# Editing a minibinder against a Mesorhizobium methyltransferase domain

How can a small helical protein cover greasy side chains while also satisfying the charged and polar groups around them? This site, on a methyltransferase domain-containing protein from an unclassified Mesorhizobium, posed that problem by mixing tryptophan, leucine and proline with asparagine, lysine and arginine. All structures and binding outcomes here came from computation, and none was measured.

Target sequence: MADKTPERLEWAAATLAPGPADHILEVGCGHGVLLSLLAERLTTGTITAIDRSDKMVAAARARNAGHIASGKIAIRQAELASADFSGKTFDRILAVNVNVFWLKPARELAALRRLIDAEGKLFLFFEPPSPAQAEPIAEKLAANLEANGFRVAHKTFIVLGSAQGVCIVANPA

Starting binder, 81 residues: MTKEELKEKISYLVEQIENYLEMYHYFNKEGLDIDKEEKIKKLEILLKIAKIGYDFSDEEDKKRYKEAIKMIEELIKEIKQ

The two are predicted to dock like this:
Amino acid sequence: MADKTPERLEWAAATLAPGPADHILEVGCGHGVLLSLLAERLTTGTITAIDRSDKMVAAARARNAGHIASGKIAIRQAELASADFSGKTFDRILAVNVNVFWLKPARELAALRRLIDAEGKLFLFFEPPSPAQAEPIAEKLAANLEANGFRVAHKTFIVLGSAQGVCIVANPA
Amino acid sequence: MTKEELKEKISYLVEQIENYLEMYHYFNKEGLDIDKEEKIKKLEILLKIAKIGYDFSDEEDKKRYKEAIKMIEELIKEIKQ
């Protein structure tokens, strides 16, 4: 019937804490639950979202049809490294459980470096399969960010039931 | 739950399983291992979830579920060796 919103997504929305006029990019939006949560915080702000899966994009569009019709949300199928946003920049960029960022994200972070506003913030969220893996992922995320044009501002850990979430927040360097 | 909601959840589930399997693969390569007993327990739970997802999936997603199940079974076998 109705599912409870995943705790990690409520935490992500609260942590992102966008202002009502912010322009947000979500990389890897999945089926669009977080987009719905974020839209509730915006008045004149907007959300742009991408996912490489056409099935996920279709689901996300169906879930957010009203916000798309009003112009608050735009969702498209794309891979971040090759996507063109025609000079648009974002106040907040986020990704939840997108593995490339802790693995080999040079191309992706170069793209985000061009997309992030000079005063913008990047939020990378992970909920690994085991709590013991949260700190090692955070260390790899931080190193990758520092090597690719970002400065880590802080990292946050949270207990999510039997799991542990991590968020790394970074500014353009 | 509607048929469309169930289809959406099953399709999202295989994406999540594939993402977790990618994490397990690279944890091994990067030397970020966890306790063997804990790893087996978590993979056995994931296997049960994948088999349920397979039963409810459409033809397109069944291929993805089948591959995921095979990968999980191979991982468990490898750890127990």

The binder met the target mainly through its first helix. Each design was made from, and compared with, the best sequence so far, called the parent sequence.

## E8→Y

The replacement E8→Y, in the first helix, was predicted to be beneficial. The glutamate had hydrogen-bonded to target H31 and formed a salt bridge with target R63. Tyrosine gave these up and rested against target A59, while binder M23 gained contact with target I137. An aromatic ring may have suited the small, nonpolar alanine better than a carboxylate did. This design became the parent sequence.

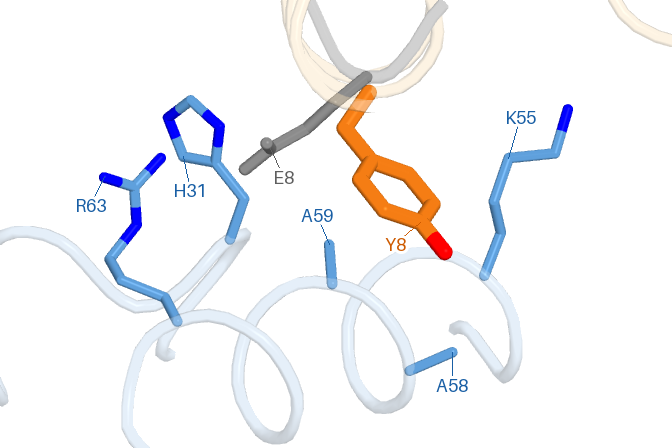
E8→Y near target H31, A59 and R63, with the old side chain gray, the new one orange and target residues blue. Only one of the repeated predictions is pictured each time, with dashes for its possible hydrogen bonds; the text counts only contacts that most of the models share.

## E22→D, Y26→E and I34→R

Together, E22→D, Y26→E and I34→R were strongly disfavored by the calculation, and no reliable binding arrangement emerged. In the parent sequence, E22 had hydrogen-bonded to target N99, Y26 had covered target W102 and L103, and loop residue I34 had touched target A132. Putting charges on nonpolar surfaces was a plausible cost, though no single replacement could be blamed.

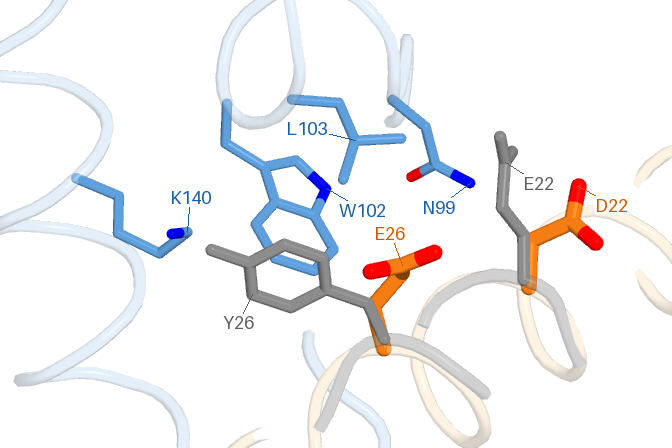
Y26→E and E22→D with target N99, W102, L103 and K140.

## D58→E

Lengthening a loop side chain with D58→E was computed to be unfavorable. Aspartate had formed a salt bridge with target K55, whereas glutamate found no lasting partner. Since the charge was unchanged, the pairing probably depended on geometry.

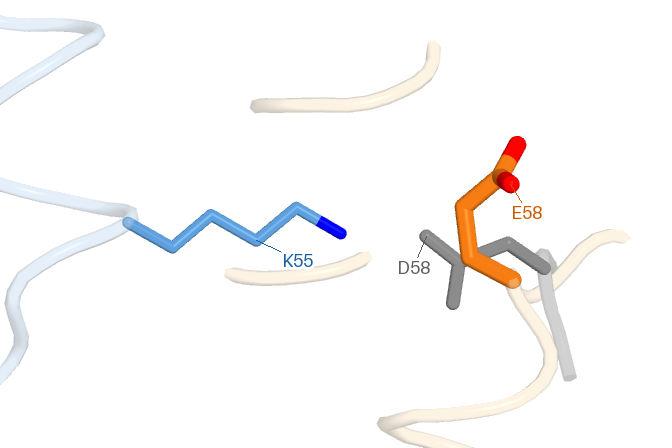
D58→E beside target K55.

## Y12→L, D58→K and E60→D

The combination of Y12→L, D58→K and E60→D was predicted to be highly deleterious. Y12 had hydrogen-bonded to target R8 and lain against target G30, H31 and M56. The binder shifted, leaving leucine against target P6, and positions 58 and 60 lost their salt bridges to target K55. Both the missing ring and the disrupted acidic cluster may have contributed.

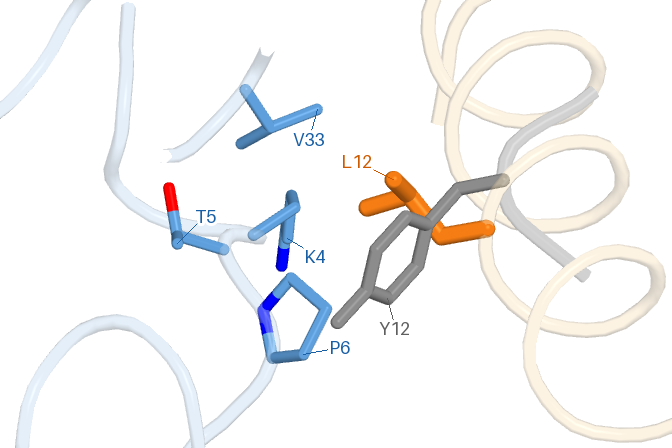
Y12→L near target K4, T5, P6 and V33, with the old binder laid onto the new pose.

## N28→F

The calculation disfavored N28→F in the first helix. Neither side chain held a contact with the target, so the new ring had no evident partner. Binder Y12 and M23 lost contact with target G30 and I137, respectively, but the cause was unclear.

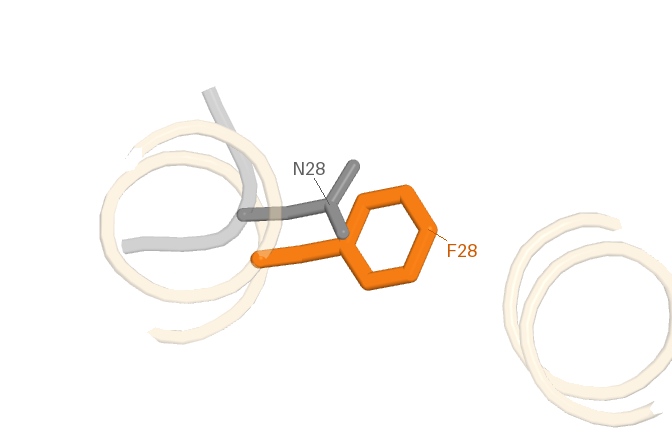
N28→F, with no target residue close enough to be drawn.

## K9→E and M23→T

Pairing K9→E with M23→T in the first helix was computed to be highly favorable. Position 9 traded a salt bridge with target D3 for one with target R63 and a hydrogen bond to target H31, recovering the partners that E8 once had. Methionine had stretched across target N99, W102, F126, P128 and I137, while the compact threonine sat against target W102 and P129. Better charge matching, a closer fit or both could explain the gain. Both replacements entered the parent sequence.

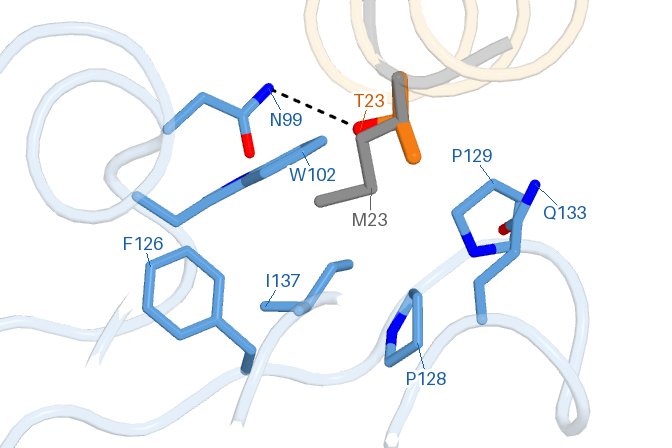
M23→T among target N99, W102, F126, P128, P129 and I137.

## M1→R, Y8→R and S11→D

A design carrying M1→R, Y8→R and S11→D was predicted to be strongly deleterious. Y8 had spanned target K55, A58 and A59, of which arginine kept only A59. S11 had rested against target K55, which aspartate merely grazed, and the binder's N-terminal residue moved from target A2 to target M1. Exchanging a broad ring for a positive charge near a lysine may have hurt, although that replacement was not isolated.

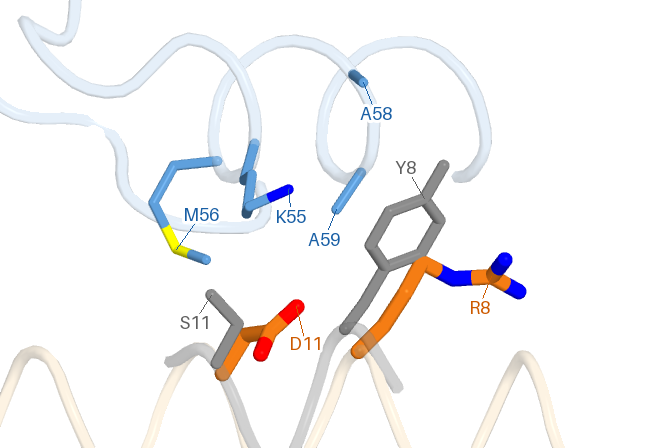
Y8→R and S11→D with target K55, M56, A58 and A59.

## Y24→F

Removing a hydroxyl from the first helix with Y24→F was computed to be unfavorable. Tyrosine had lain against target P129 and hydrogen-bonded to target S130. Phenylalanine could not make that bond and only brushed the proline, suggesting that the hydroxyl helped seat the ring in this parent sequence.

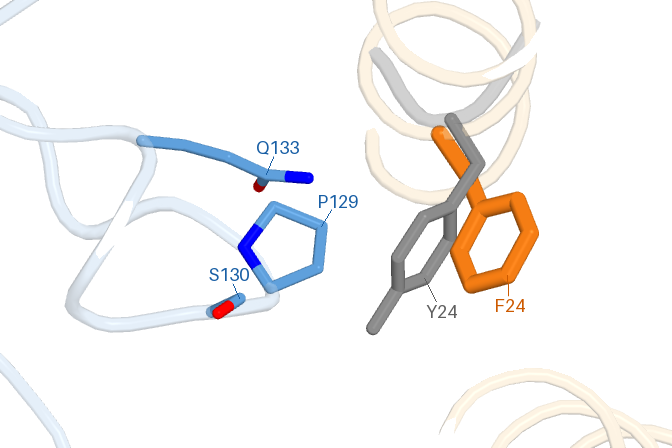
Y24→F near target P129, S130 and Q133.

## F27→Y

Adding a hydroxyl with F27→Y was heavily disfavored by the calculation. Phenylalanine had nestled among target W102, Q133, P136 and I137. Tyrosine gained a hydrogen bond to the backbone of target A132 but lost W102 and I137. The new bond apparently could not repay the loss of hydrophobic contact.

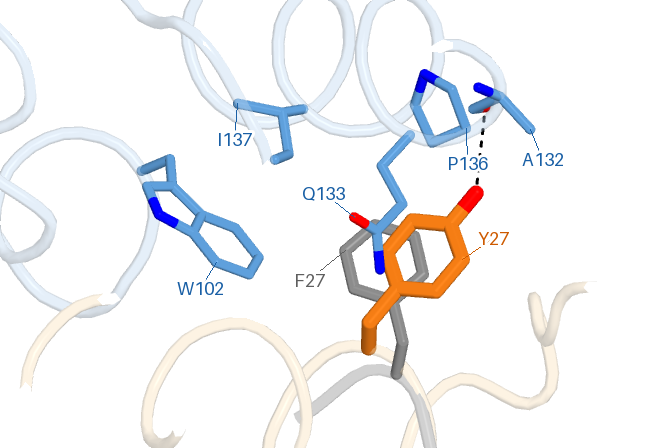
F27→Y among target W102, A132, Q133, P136 and I137.

## E15→N, Y20→D and Q81→S

The set E15→N, Y20→D and Q81→S was predicted to be beneficial. E15 had sat close to the like-charged target D51, and neutral asparagine, lightly touching target M56, may have relieved that repulsion. Aspartate kept position 20's contact with target P129, and the C-terminal residue stayed clear of the target. Binder N19 also regained a hydrogen bond to target N99. The credit could not be divided, and all three were carried forward.

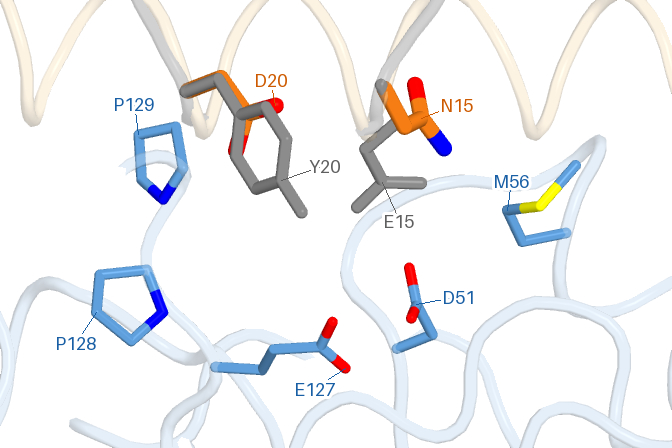
Y20→D and E15→N with target D51, M56, E127, P128 and P129.

## K7→Q, Y24→F and E38→D

Combining K7→Q, Y24→F and E38→D was predicted to be neutral, so the parent sequence stood. Position 7 remained out of contact, while D38, in the second helix, gained a hydrogen bond to target S130. Y24 no longer bonded to S130 in this parent sequence, and phenylalanine preserved its contact with target P129. That may explain why losing the hydroxyl seemed tolerable here, though the other replacements could have masked a cost.

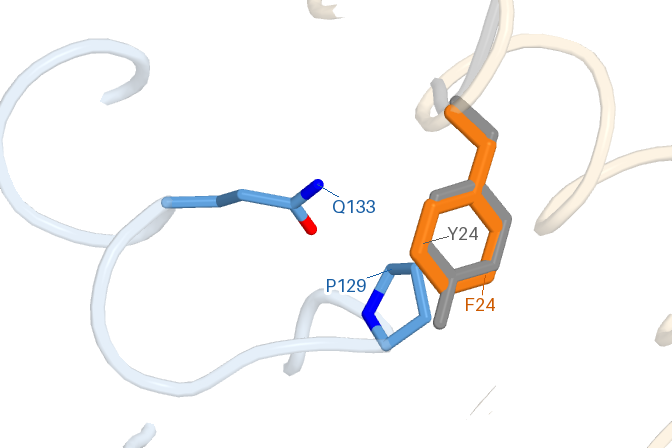
Y24→F beside target P129 and Q133.

## E38→D

On its own, E38→D was computed to make little difference and was not kept. Glutamate had no persistent partner, and aspartate only skimmed target S130, so little changed at the interface.

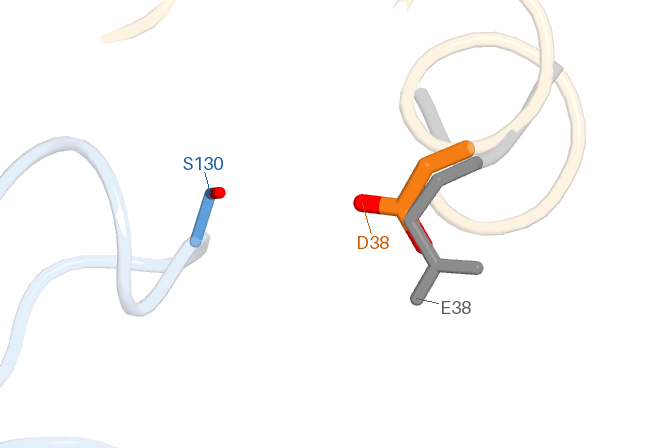
E38→D near target S130.

## D33→P

The calculation strongly disfavored D33→P, in the loop after the first helix. Aspartate's faint contact with target Q133 disappeared, as did binder Y8's contact with target K55. These losses hardly explained so large an effect. Proline restricts the backbone and lacks an amide hydrogen, so it may have strained the loop.

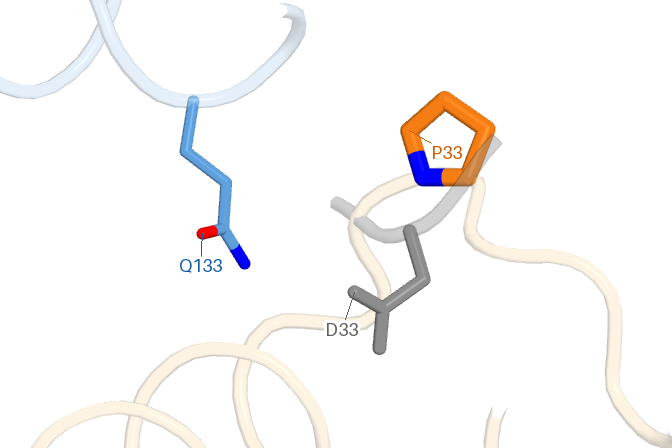
D33→P near target Q133.

## E22→Q, L32→E and D58→E

Introducing E22→Q, L32→E and D58→E was computed to be very unfavorable, leaving the binder's placement uncertain. E22 had engaged target N99 and L103, D58 had paired with target K55, and loop residue L32 had lacked a stable target contact. D58→E had already been disfavored alone, but its share here was unknown.

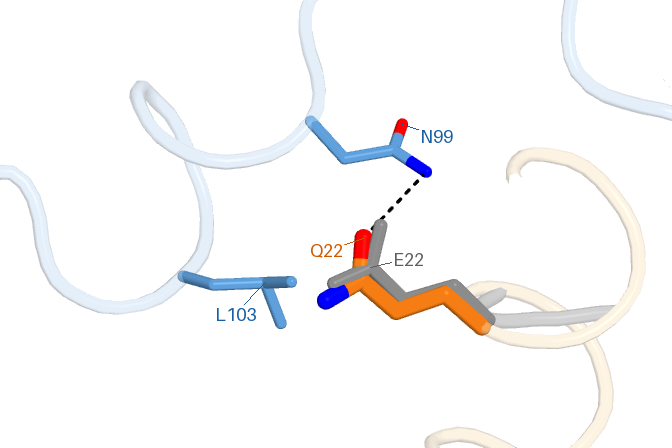
E22→Q with target N99 and L103.

## D20→E, D33→N and D61→K

With D20→E, D33→N and D61→K, the predicted effect was severely deleterious, and the complex could not be modelled reliably. D20 had touched target P129, D33 had brushed target Q133, and D61, in the third helix, had formed a salt bridge with target K55. Facing that lysine with another lysine was one likely liability.

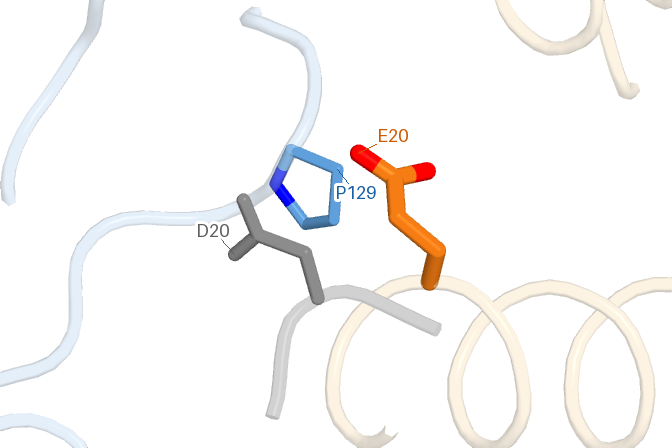
D20→E beside target P129.

## L32→E and K42→R

The pair L32→E and K42→R was strongly disfavored by the calculation. In the second helix, K42 had only grazed target P129 and P131, whereas arginine hydrogen-bonded to the P129 backbone. Position 32 stayed out of contact. Elsewhere, binder Y8 lost target K55 and A58, and binder N19 lost a hydrogen bond to target N99. Both designs containing L32→E fared poorly, hinting that leucine supported the binder's own fold, but it was never replaced alone.

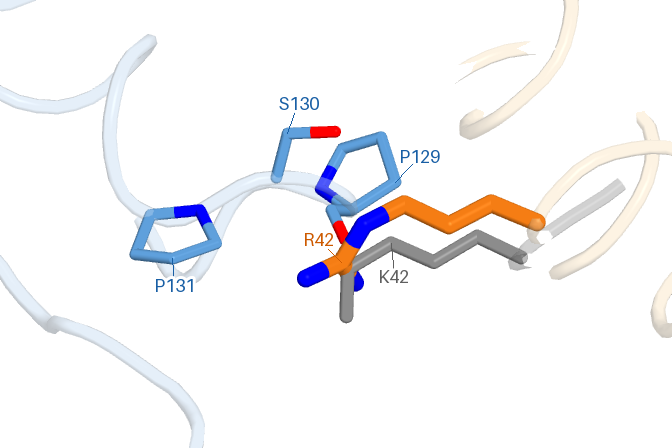
K42→R near target P129, S130 and P131.

## The final design

The best design carried E8→Y, K9→E, E15→N, Y20→D, M23→T and Q81→S. It was computed to be far more favorable than the start, with a confidently predicted interface.

Final binder: MTKEELKYEISYLVNQIENDLETYHYFNKEGLDIDKEEKIKKLEILLKIAKIGYDFSDEEDKKRYKEAIKMIEELIKEIKS

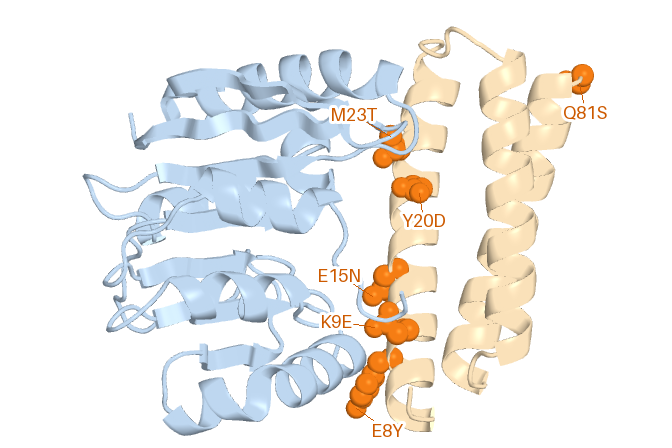
The final complex, with the target pale blue, the binder pale orange and side chains that differ from the start as orange spheres.

## What this target wants from a binder

The predictions favored a long helix presenting aromatic side chains at well-separated patches. At one end, binder Y8 covered target K55, A58 and A59, and binder Y12 met target R8, H31 and M56. At the other, binder Y26 and F27 lay against target W102, with position 27 specifically preferring phenylalanine to tyrosine. Compact T23 fitted beside them, and Y24 rested on target P129.

Polar groups completed the modelled interface. Binder E9 paired with target R63 and H31, while binder N19, E22 and T23 hydrogen-bonded to target N99. Binder D58, E60 and D61 surrounded target K55, with aspartate preferred over glutamate at 58. A neutral residue at 15, near target D51, was part of a favored combination.

The calculations argued against proline at 33 and phenylalanine at 28. Less directly, they discouraged positive charges near target K55 and acids in place of binder Y26 or L32. An extra hydrogen bond was no guarantee of a predicted gain, especially when hydrophobic contact was lost along with it.